Side-chain changes in a minibinder against SET domain-containing protein 4

The target is SET domain-containing protein 4 from a placental mammal (Boreoeutheria), and the sequence used may cover only one domain. The site is an extended, mostly helical surface on which aromatic and aliphatic side chains are interspersed with charged ones.

Target sequence: MYQVTDSFSYFRNLTFGWDGPSWRLLTALKLLCLEAEEFTCWKKVLLGEIISDTNEKTSLDIAQKICHYFIEETNAVLQKVSHMKDEESALINQLTLVETLWTEELKILQASAEILTSLQTAFT

Starting minibinder, 82 residues: MSSIEELKEQIKKYGEKVFNEFDKPFDETYEIFESGDDDEEEVEIVREIWKNNREKFNIYLLKAYKFMKQLILIEILEEKYQ

Co-folded model of the target and the binder:
Amino acid sequence: MYQVTDSFSYFRNLTFGWDGPSWRLLTALKLLCLEAEEFTCWKKVLLGEIISDTNEKTSLDIAQKICHYFIEETNAVLQKVSHMKDEESALINQLTLVETLWTEELKILQASAEILTSLQTAFT
Amino acid sequence: MSSIEELKEQIKKYGEKVFNEFDKPFDETYEIFESGDDDEEEVEIVREIWKNNREKFNIYLLKAYKFMKQLILIEILEEKYQ
């Protein structure tokens, strides 16, 4: 009965997907990373224009750090679930569901991390 | 975490901080963008909206994500025992 979707509504726009971080996430990170003198270019950020090397490097670095933190946390959950499956045969069906959900999340996060690496490499 | 309700409250707390410091400012910025003027006053308004603390944003997002994963696991296990 209980769904966690209402608790996740605050994060629906902060997403890593198969095609990389969402446009809204990357754009908000670029706005957060603007230096004081760079704010005259805020409309260019919304249009997707590169406004400085520092802004690009900093925003992509933060996105990649967030993505890798989520990868590390997802791996920790999967390791814990795998251990619990070895010890709790009565819960194996539920634990397999949890494992399936977080394995898919891991694949998505890894795809986003690869895209972020490509963006970072193309910039340098 | 000592209880499910405590986990839900922590997710709500940090999720509200992310919304107030990220999604709401983004929507406000986009509304100014759609109004169409290019003047110095708009720049100052947008700068004030994004008077930022990148460290806080990262900390709130990371903590809320961690608690969200714990809650999902607990709720799946509770569904079994109901």

All structures and binding effects described here are predicted by computation, and none has been measured. Each candidate is made from, and compared with, the working design, meaning the best one so far.

1. E16M/Y65F gives a predicted loss. In binder helix 1, Met16 rests against target Tyr10, which Glu16 only grazes. In helix 3, Phe65 still meets target Phe70 but lacks the hydroxyl through which Tyr65 hydrogen-bonds to target Glu105. The missing bond plausibly outweighs the added packing.

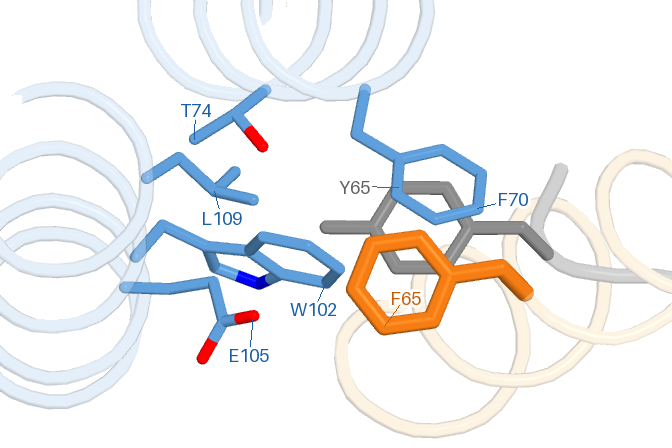
Y65F near target Phe70 and Glu105, with the old side chain in gray, the new one in orange and target residues in blue. Only one of the repeated predictions is pictured each time, with dashes for its possible hydrogen bonds; some don't hold up in repeat predictions, and the text doesn't count them.

2. With V46K/Y65F, predicted binding is reduced. The complex cannot be modelled reliably, so the new contacts are unknown. In the working design, Val46 of helix 2 lies against target Phe39 and Trp42, a nonpolar setting that may suit lysine poorly, and the second change again removes the Tyr65 hydroxyl.

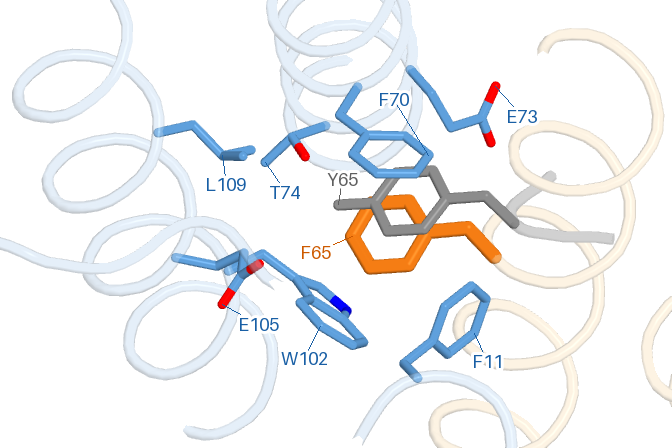
Y65F with target Phe11, Phe70, Thr74 and Glu105.

3. D38F/E42Y leaves predicted binding about the same, and the starting design is retained. Phe38, in a binder loop, makes closer contact with target Lys43 than Asp38 does. That lysine, however, loses its salt bridge to binder Glu42 and its backbone hydrogen bond with binder Asp37, while the new Tyr42 hardly reaches target Trp42. New packing may offset the lost polar contacts.

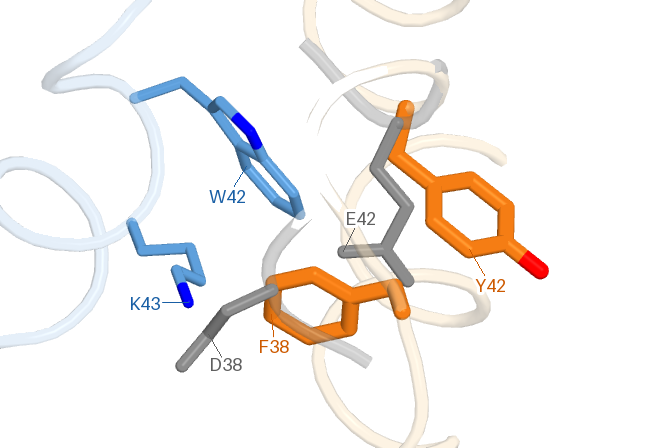
D38F/E42Y beside target Trp42 and Lys43, with the old binder overlaid on the new pose.

4. Y30I/V43I gives a predicted gain and becomes the working design. Tyr30 in binder helix 1 has no consistent partner, whereas Ile30 meets target Leu46. In helix 2, Ile43 keeps the contacts of valine with target Phe39 and Thr40 while adding a carbon. Both changes may improve the nonpolar fit, but their contributions cannot be separated.

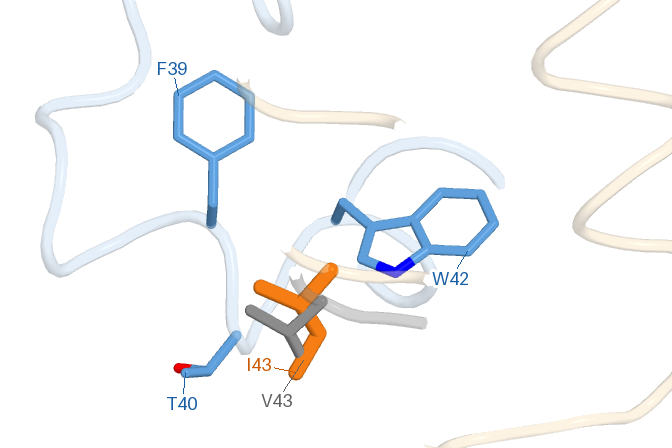
V43I with target Phe39, Thr40 and Trp42.

5. E16K/R54K causes a large predicted loss. Binder Glu16 lies against target Tyr10 in the working design, but Lys16 finds no lasting contact. In helix 3, Lys54 meets target Leu32, whereas the longer Arg54 reaches target Ile62. Binder Asp23 also loses its backbone hydrogen bond with target Arg24, suggesting that helix 1 sits differently.

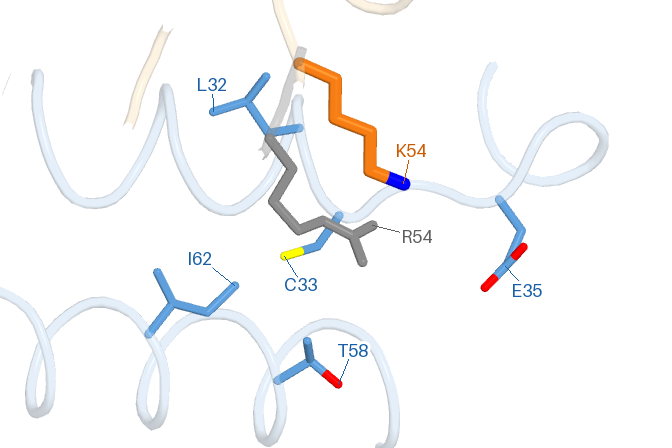
R54K among target Leu32, Cys33 and Ile62.

6. The modelled interface deteriorates with I32L/Y65F. In binder helix 1, Leu32 only brushes target Trp42, against which the differently branched Ile32 packs. Binder Tyr65 now hydrogen-bonds to target Thr74 and Glu105 and touches target Phe11, Phe70 and Glu73, while Phe65 keeps only Phe70. The repeated losses with Y65F implicate the hydroxyl, although each involves a second change.

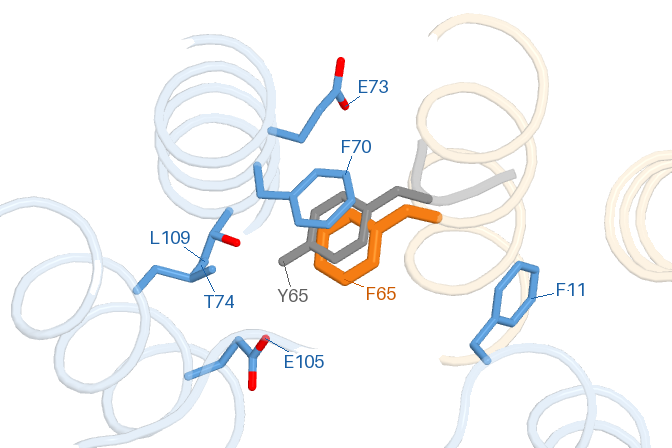
Y65F with target Phe70, Glu73, Thr74 and Glu105.

7. V46T/K80E sharply reduces predicted binding. Binder Thr46 resembles valine in shape but is more polar, and it keeps target Trp42 while losing Phe39. Near the end of helix 3, Lys80 forms a salt bridge with target Glu88 and touches target Leu91, whereas Glu80 contacts target Gln94 instead. Both the added polarity and the charge reversal are plausible causes.

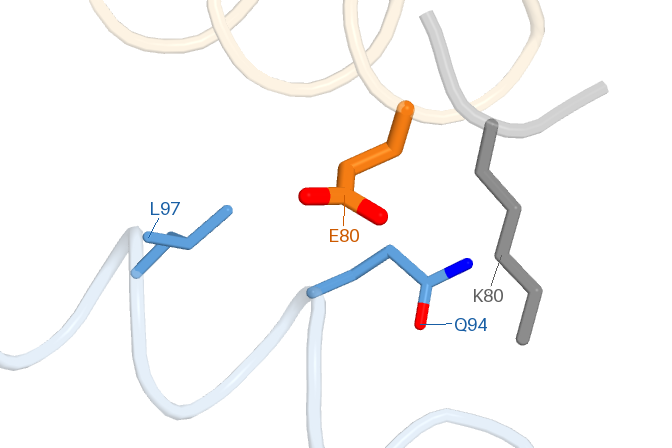
K80E near target Gln94 and Leu97, with the old binder overlaid on the new pose.

8. For W50I/N53L, the predicted loss is large. Trp50 in binder helix 2 spans target Ala28, Leu31, Leu32 and Phe39, and the smaller Ile50 no longer reaches Ala28. Binder loop position 53 only skims target Leu32 before and after. Binder Ile30 and Ile43 also lose contacts, so the broad indole ring may help seat the surrounding interface.

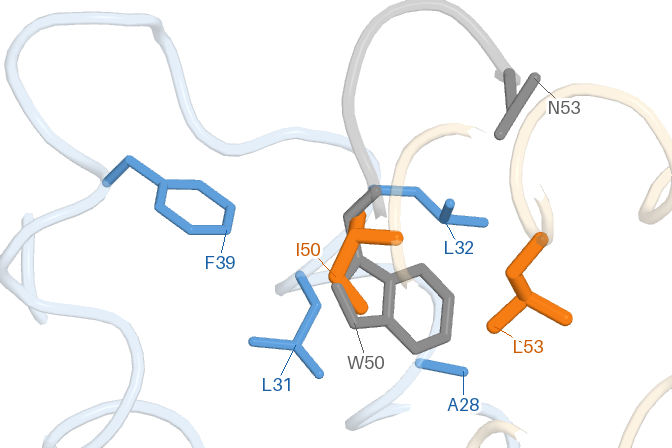
W50I/N53L with target Ala28, Leu31, Leu32 and Phe39.

9. K69E/L77F makes the modelled interface deteriorate markedly. Lys69 in binder helix 3 runs along target Thr74, Val77 and Trp102 and forms a salt bridge with target Glu105, while binder Leu77 meets target Met84. Neither replacement holds a steady contact. Glu69 is probably repelled by the target glutamate, and the rigid ring of Phe77 may not fit where leucine does.

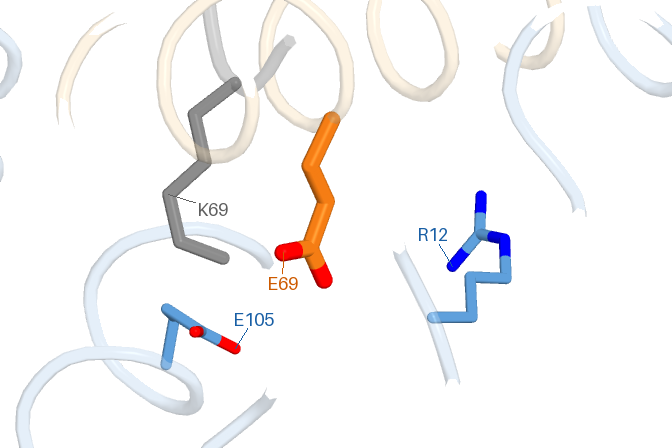
K69E with target Arg12 and Glu105, the old binder being overlaid on the new pose.

10. Predicted binding is reduced by R47K/A64L. In binder helix 2, Lys47 touches target Ala36 and Phe39 but does not reproduce the hydrogen bond from Arg47 to the Ala36 backbone. In helix 3, Leu64 contacts target Phe11 as alanine does, but nearby binder Leu61 loses target Phe11 and Phe70, perhaps through crowding.

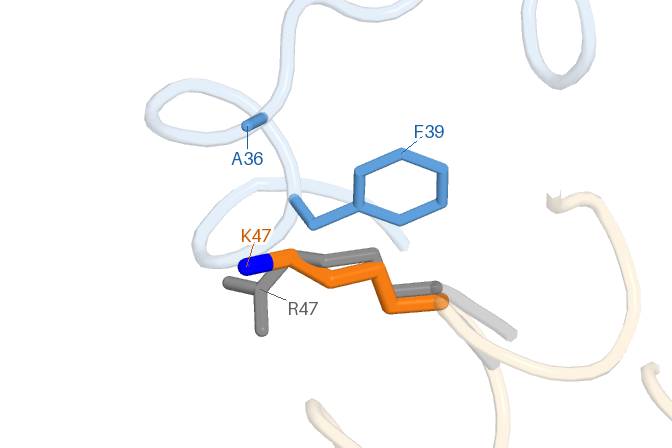
R47K beside target Ala36 and Phe39.

11. Y65H/K69Q produces a large predicted loss. Binder His65 retains only target Phe70, and binder Gln69 only target Trp102. The hydrogen bond to target Thr74 disappears, as do both polar links to target Glu105. These shorter side chains appear unable to replace the reach of tyrosine and the charge of lysine.

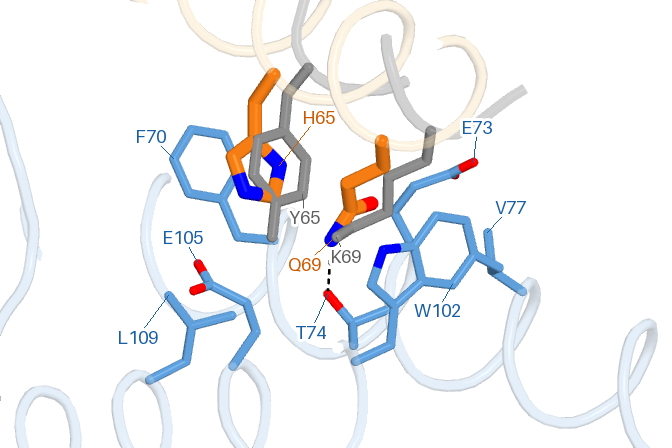
Y65H/K69Q among target Phe70, Thr74, Trp102 and Glu105.

12. With F57V/K69V, the modelled interface deteriorates. Phe57 in binder helix 3 contacts target Leu14, Leu25, Leu29, Leu32 and Ile66, of which Val57 reaches only Leu32. Binder Val69 stays against target Val77 and Trp102 but cannot form a salt bridge, and binder Tyr65 also loses its bond to target Glu105. Extra packing by binder Phe22 apparently does not compensate.

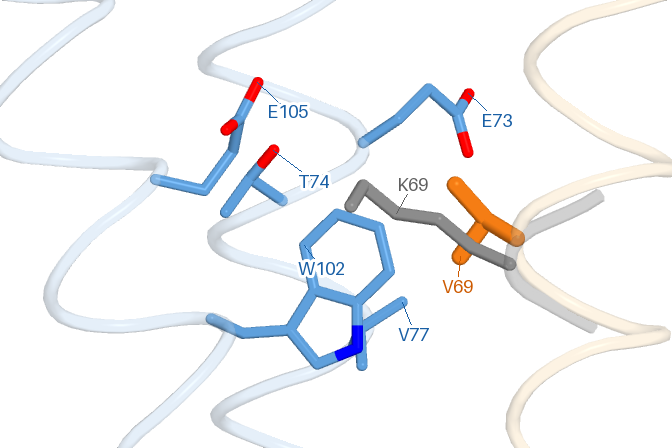
K69V with target Val77, Trp102 and Glu105.

13. F26A/L62R greatly reduces predicted binding. Phe26 in binder helix 1 covers target Trp23, Arg24, Thr27, Ala28, Leu31 and Leu46, a surface that the methyl of Ala26 scarcely reaches. In helix 3, Arg62 keeps target Tyr69 but loses the contacts of leucine with target Ile66 and Phe70. Poorer nonpolar coverage at either location could explain the result.

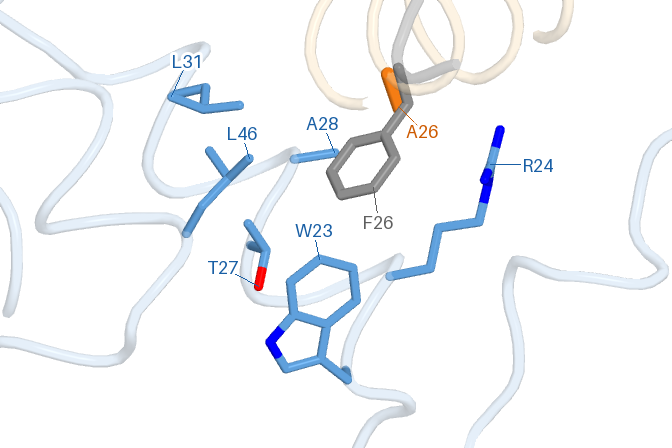
F26A with target Trp23, Arg24, Ala28, Leu31 and Leu46.

14. The modelled interface improves with F19E/I72V, and this candidate becomes the working design. In binder helix 3, Ile72 contacts only target Trp102, while Val72 also meets target Val4 and Val98, possibly because a smaller side chain permits closer approach. Binder Ile11 and Phe22 gain contacts too. Position 19 in helix 1 only grazes target Tyr10 either way, so its contacts do not reveal its contribution.

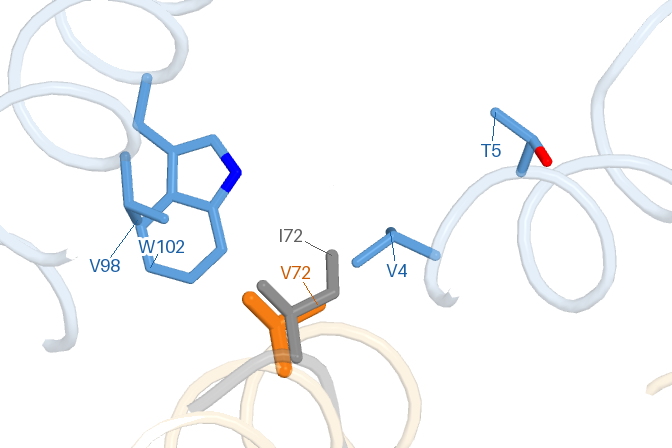
I72V among target Val4, Val98 and Trp102.

15. R54P/F57Y leads to a large predicted loss. No reliable placement of the binder emerges, so any explanation is tentative. In the working design, binder Arg54 lies against target Leu32, Cys33 and Ile62, and binder Phe57 against target Leu29 and Leu32. Proline may distort the start of helix 3, and tyrosine would bring a hydroxyl into a leucine-rich patch.

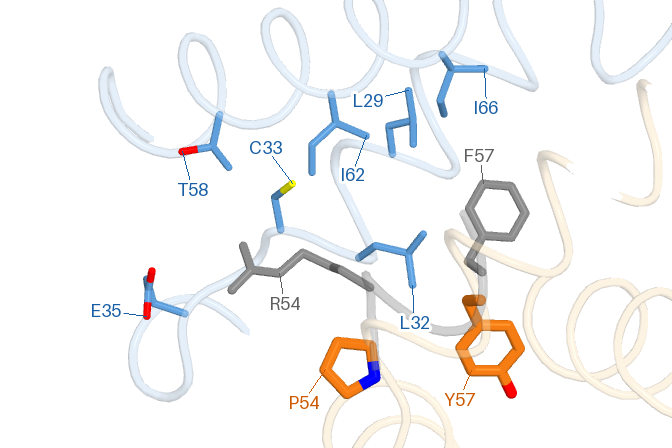
R54P/F57Y with target Leu29, Leu32, Cys33 and Ile62.

16. R47D/E75Y reduces predicted binding. Binder Asp47 still touches target Phe39, but its carboxylate cannot donate a hydrogen bond to the backbone of target Ala36. In helix 3, Tyr75 contacts target Val4 more fully than Glu75 does. This seems insufficient to offset the lost bond and the separation of binder Phe22 from target Leu14 and Ala28.

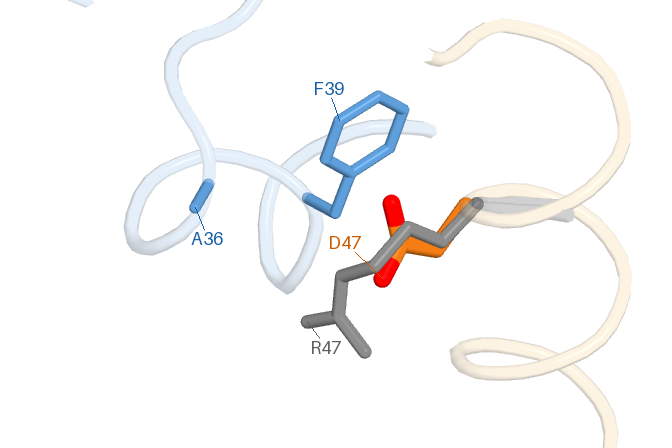
R47D beside target Ala36 and Phe39.

17. R47W/K69M gives a predicted loss. Binder Trp47 rests on target Ala36 and Phe39 without the backbone hydrogen bond. Binder Met69 preserves the packing of lysine against target Thr74, Val77 and Trp102, but not the salt bridge to target Glu105. Because packing largely survives, the missing polar contacts are the likelier cause, though binder Leu73 also loses target Trp102.

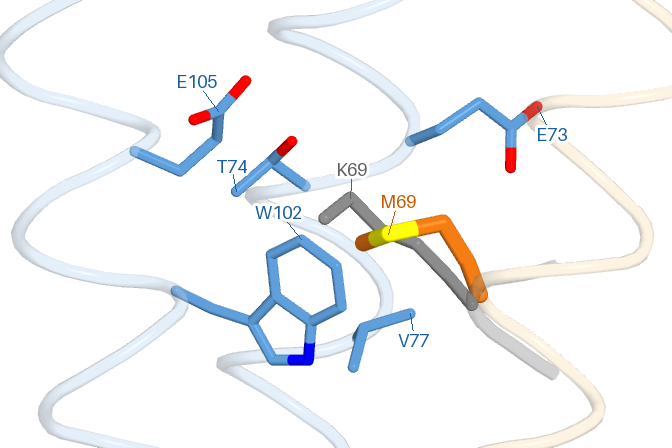
K69M with target Thr74, Val77, Trp102 and Glu105.

The best design overall is candidate 14, which carries F19E/Y30I/V43I/I72V. It shows a large predicted gain over the start, and its interface is modelled with confidence.

Final sequence: MSSIEELKEQIKKYGEKVENEFDKPFDETIEIFESGDDDEEEIEIVREIWKNNREKFNIYLLKAYKFMKQLVLIEILEEKYQ

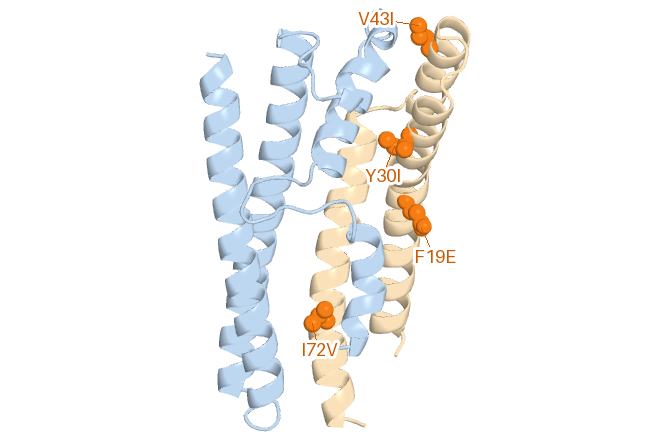
The whole final complex, with the target in pale blue, the binder in pale orange and the side chains that differ from the start as orange spheres.

The predictions favor broad nonpolar coverage of this target, although the changes come in pairs and individual roles are therefore inferred. Large aromatics suit binder position 26 (Phe, over target Trp23 and Leu31), position 50 (Trp, spanning target Ala28 and Phe39) and position 57 (Phe, on target Leu29 and Leu32). Binder Phe33 also packs widely but is untested. Aliphatic side chains fill in around them: Ile30 against target Leu46, Ile32 against target Trp42, Ile43 and Val46 against target Phe39, and Leu61 and Leu62 against target Phe70. Compact residues appear to suit binder positions 64 (Ala) and 72 (Val).

The predictions also favor specific polar partners: binder Tyr65 and Lys69 converging on target Glu105, binder Arg47 bonding to the backbone of target Ala36, and binder Lys80 pairing with target Glu88. They disfavor shrinking the aromatics at binder positions 26, 50 and 57, removing the Tyr65 hydroxyl, placing polar or charged residues at 46 or 62, and reversing the charge at 69 or 80. Even lysine in place of binder Arg47 or Arg54 accompanies a predicted loss, which suggests that preserving charge alone is not enough.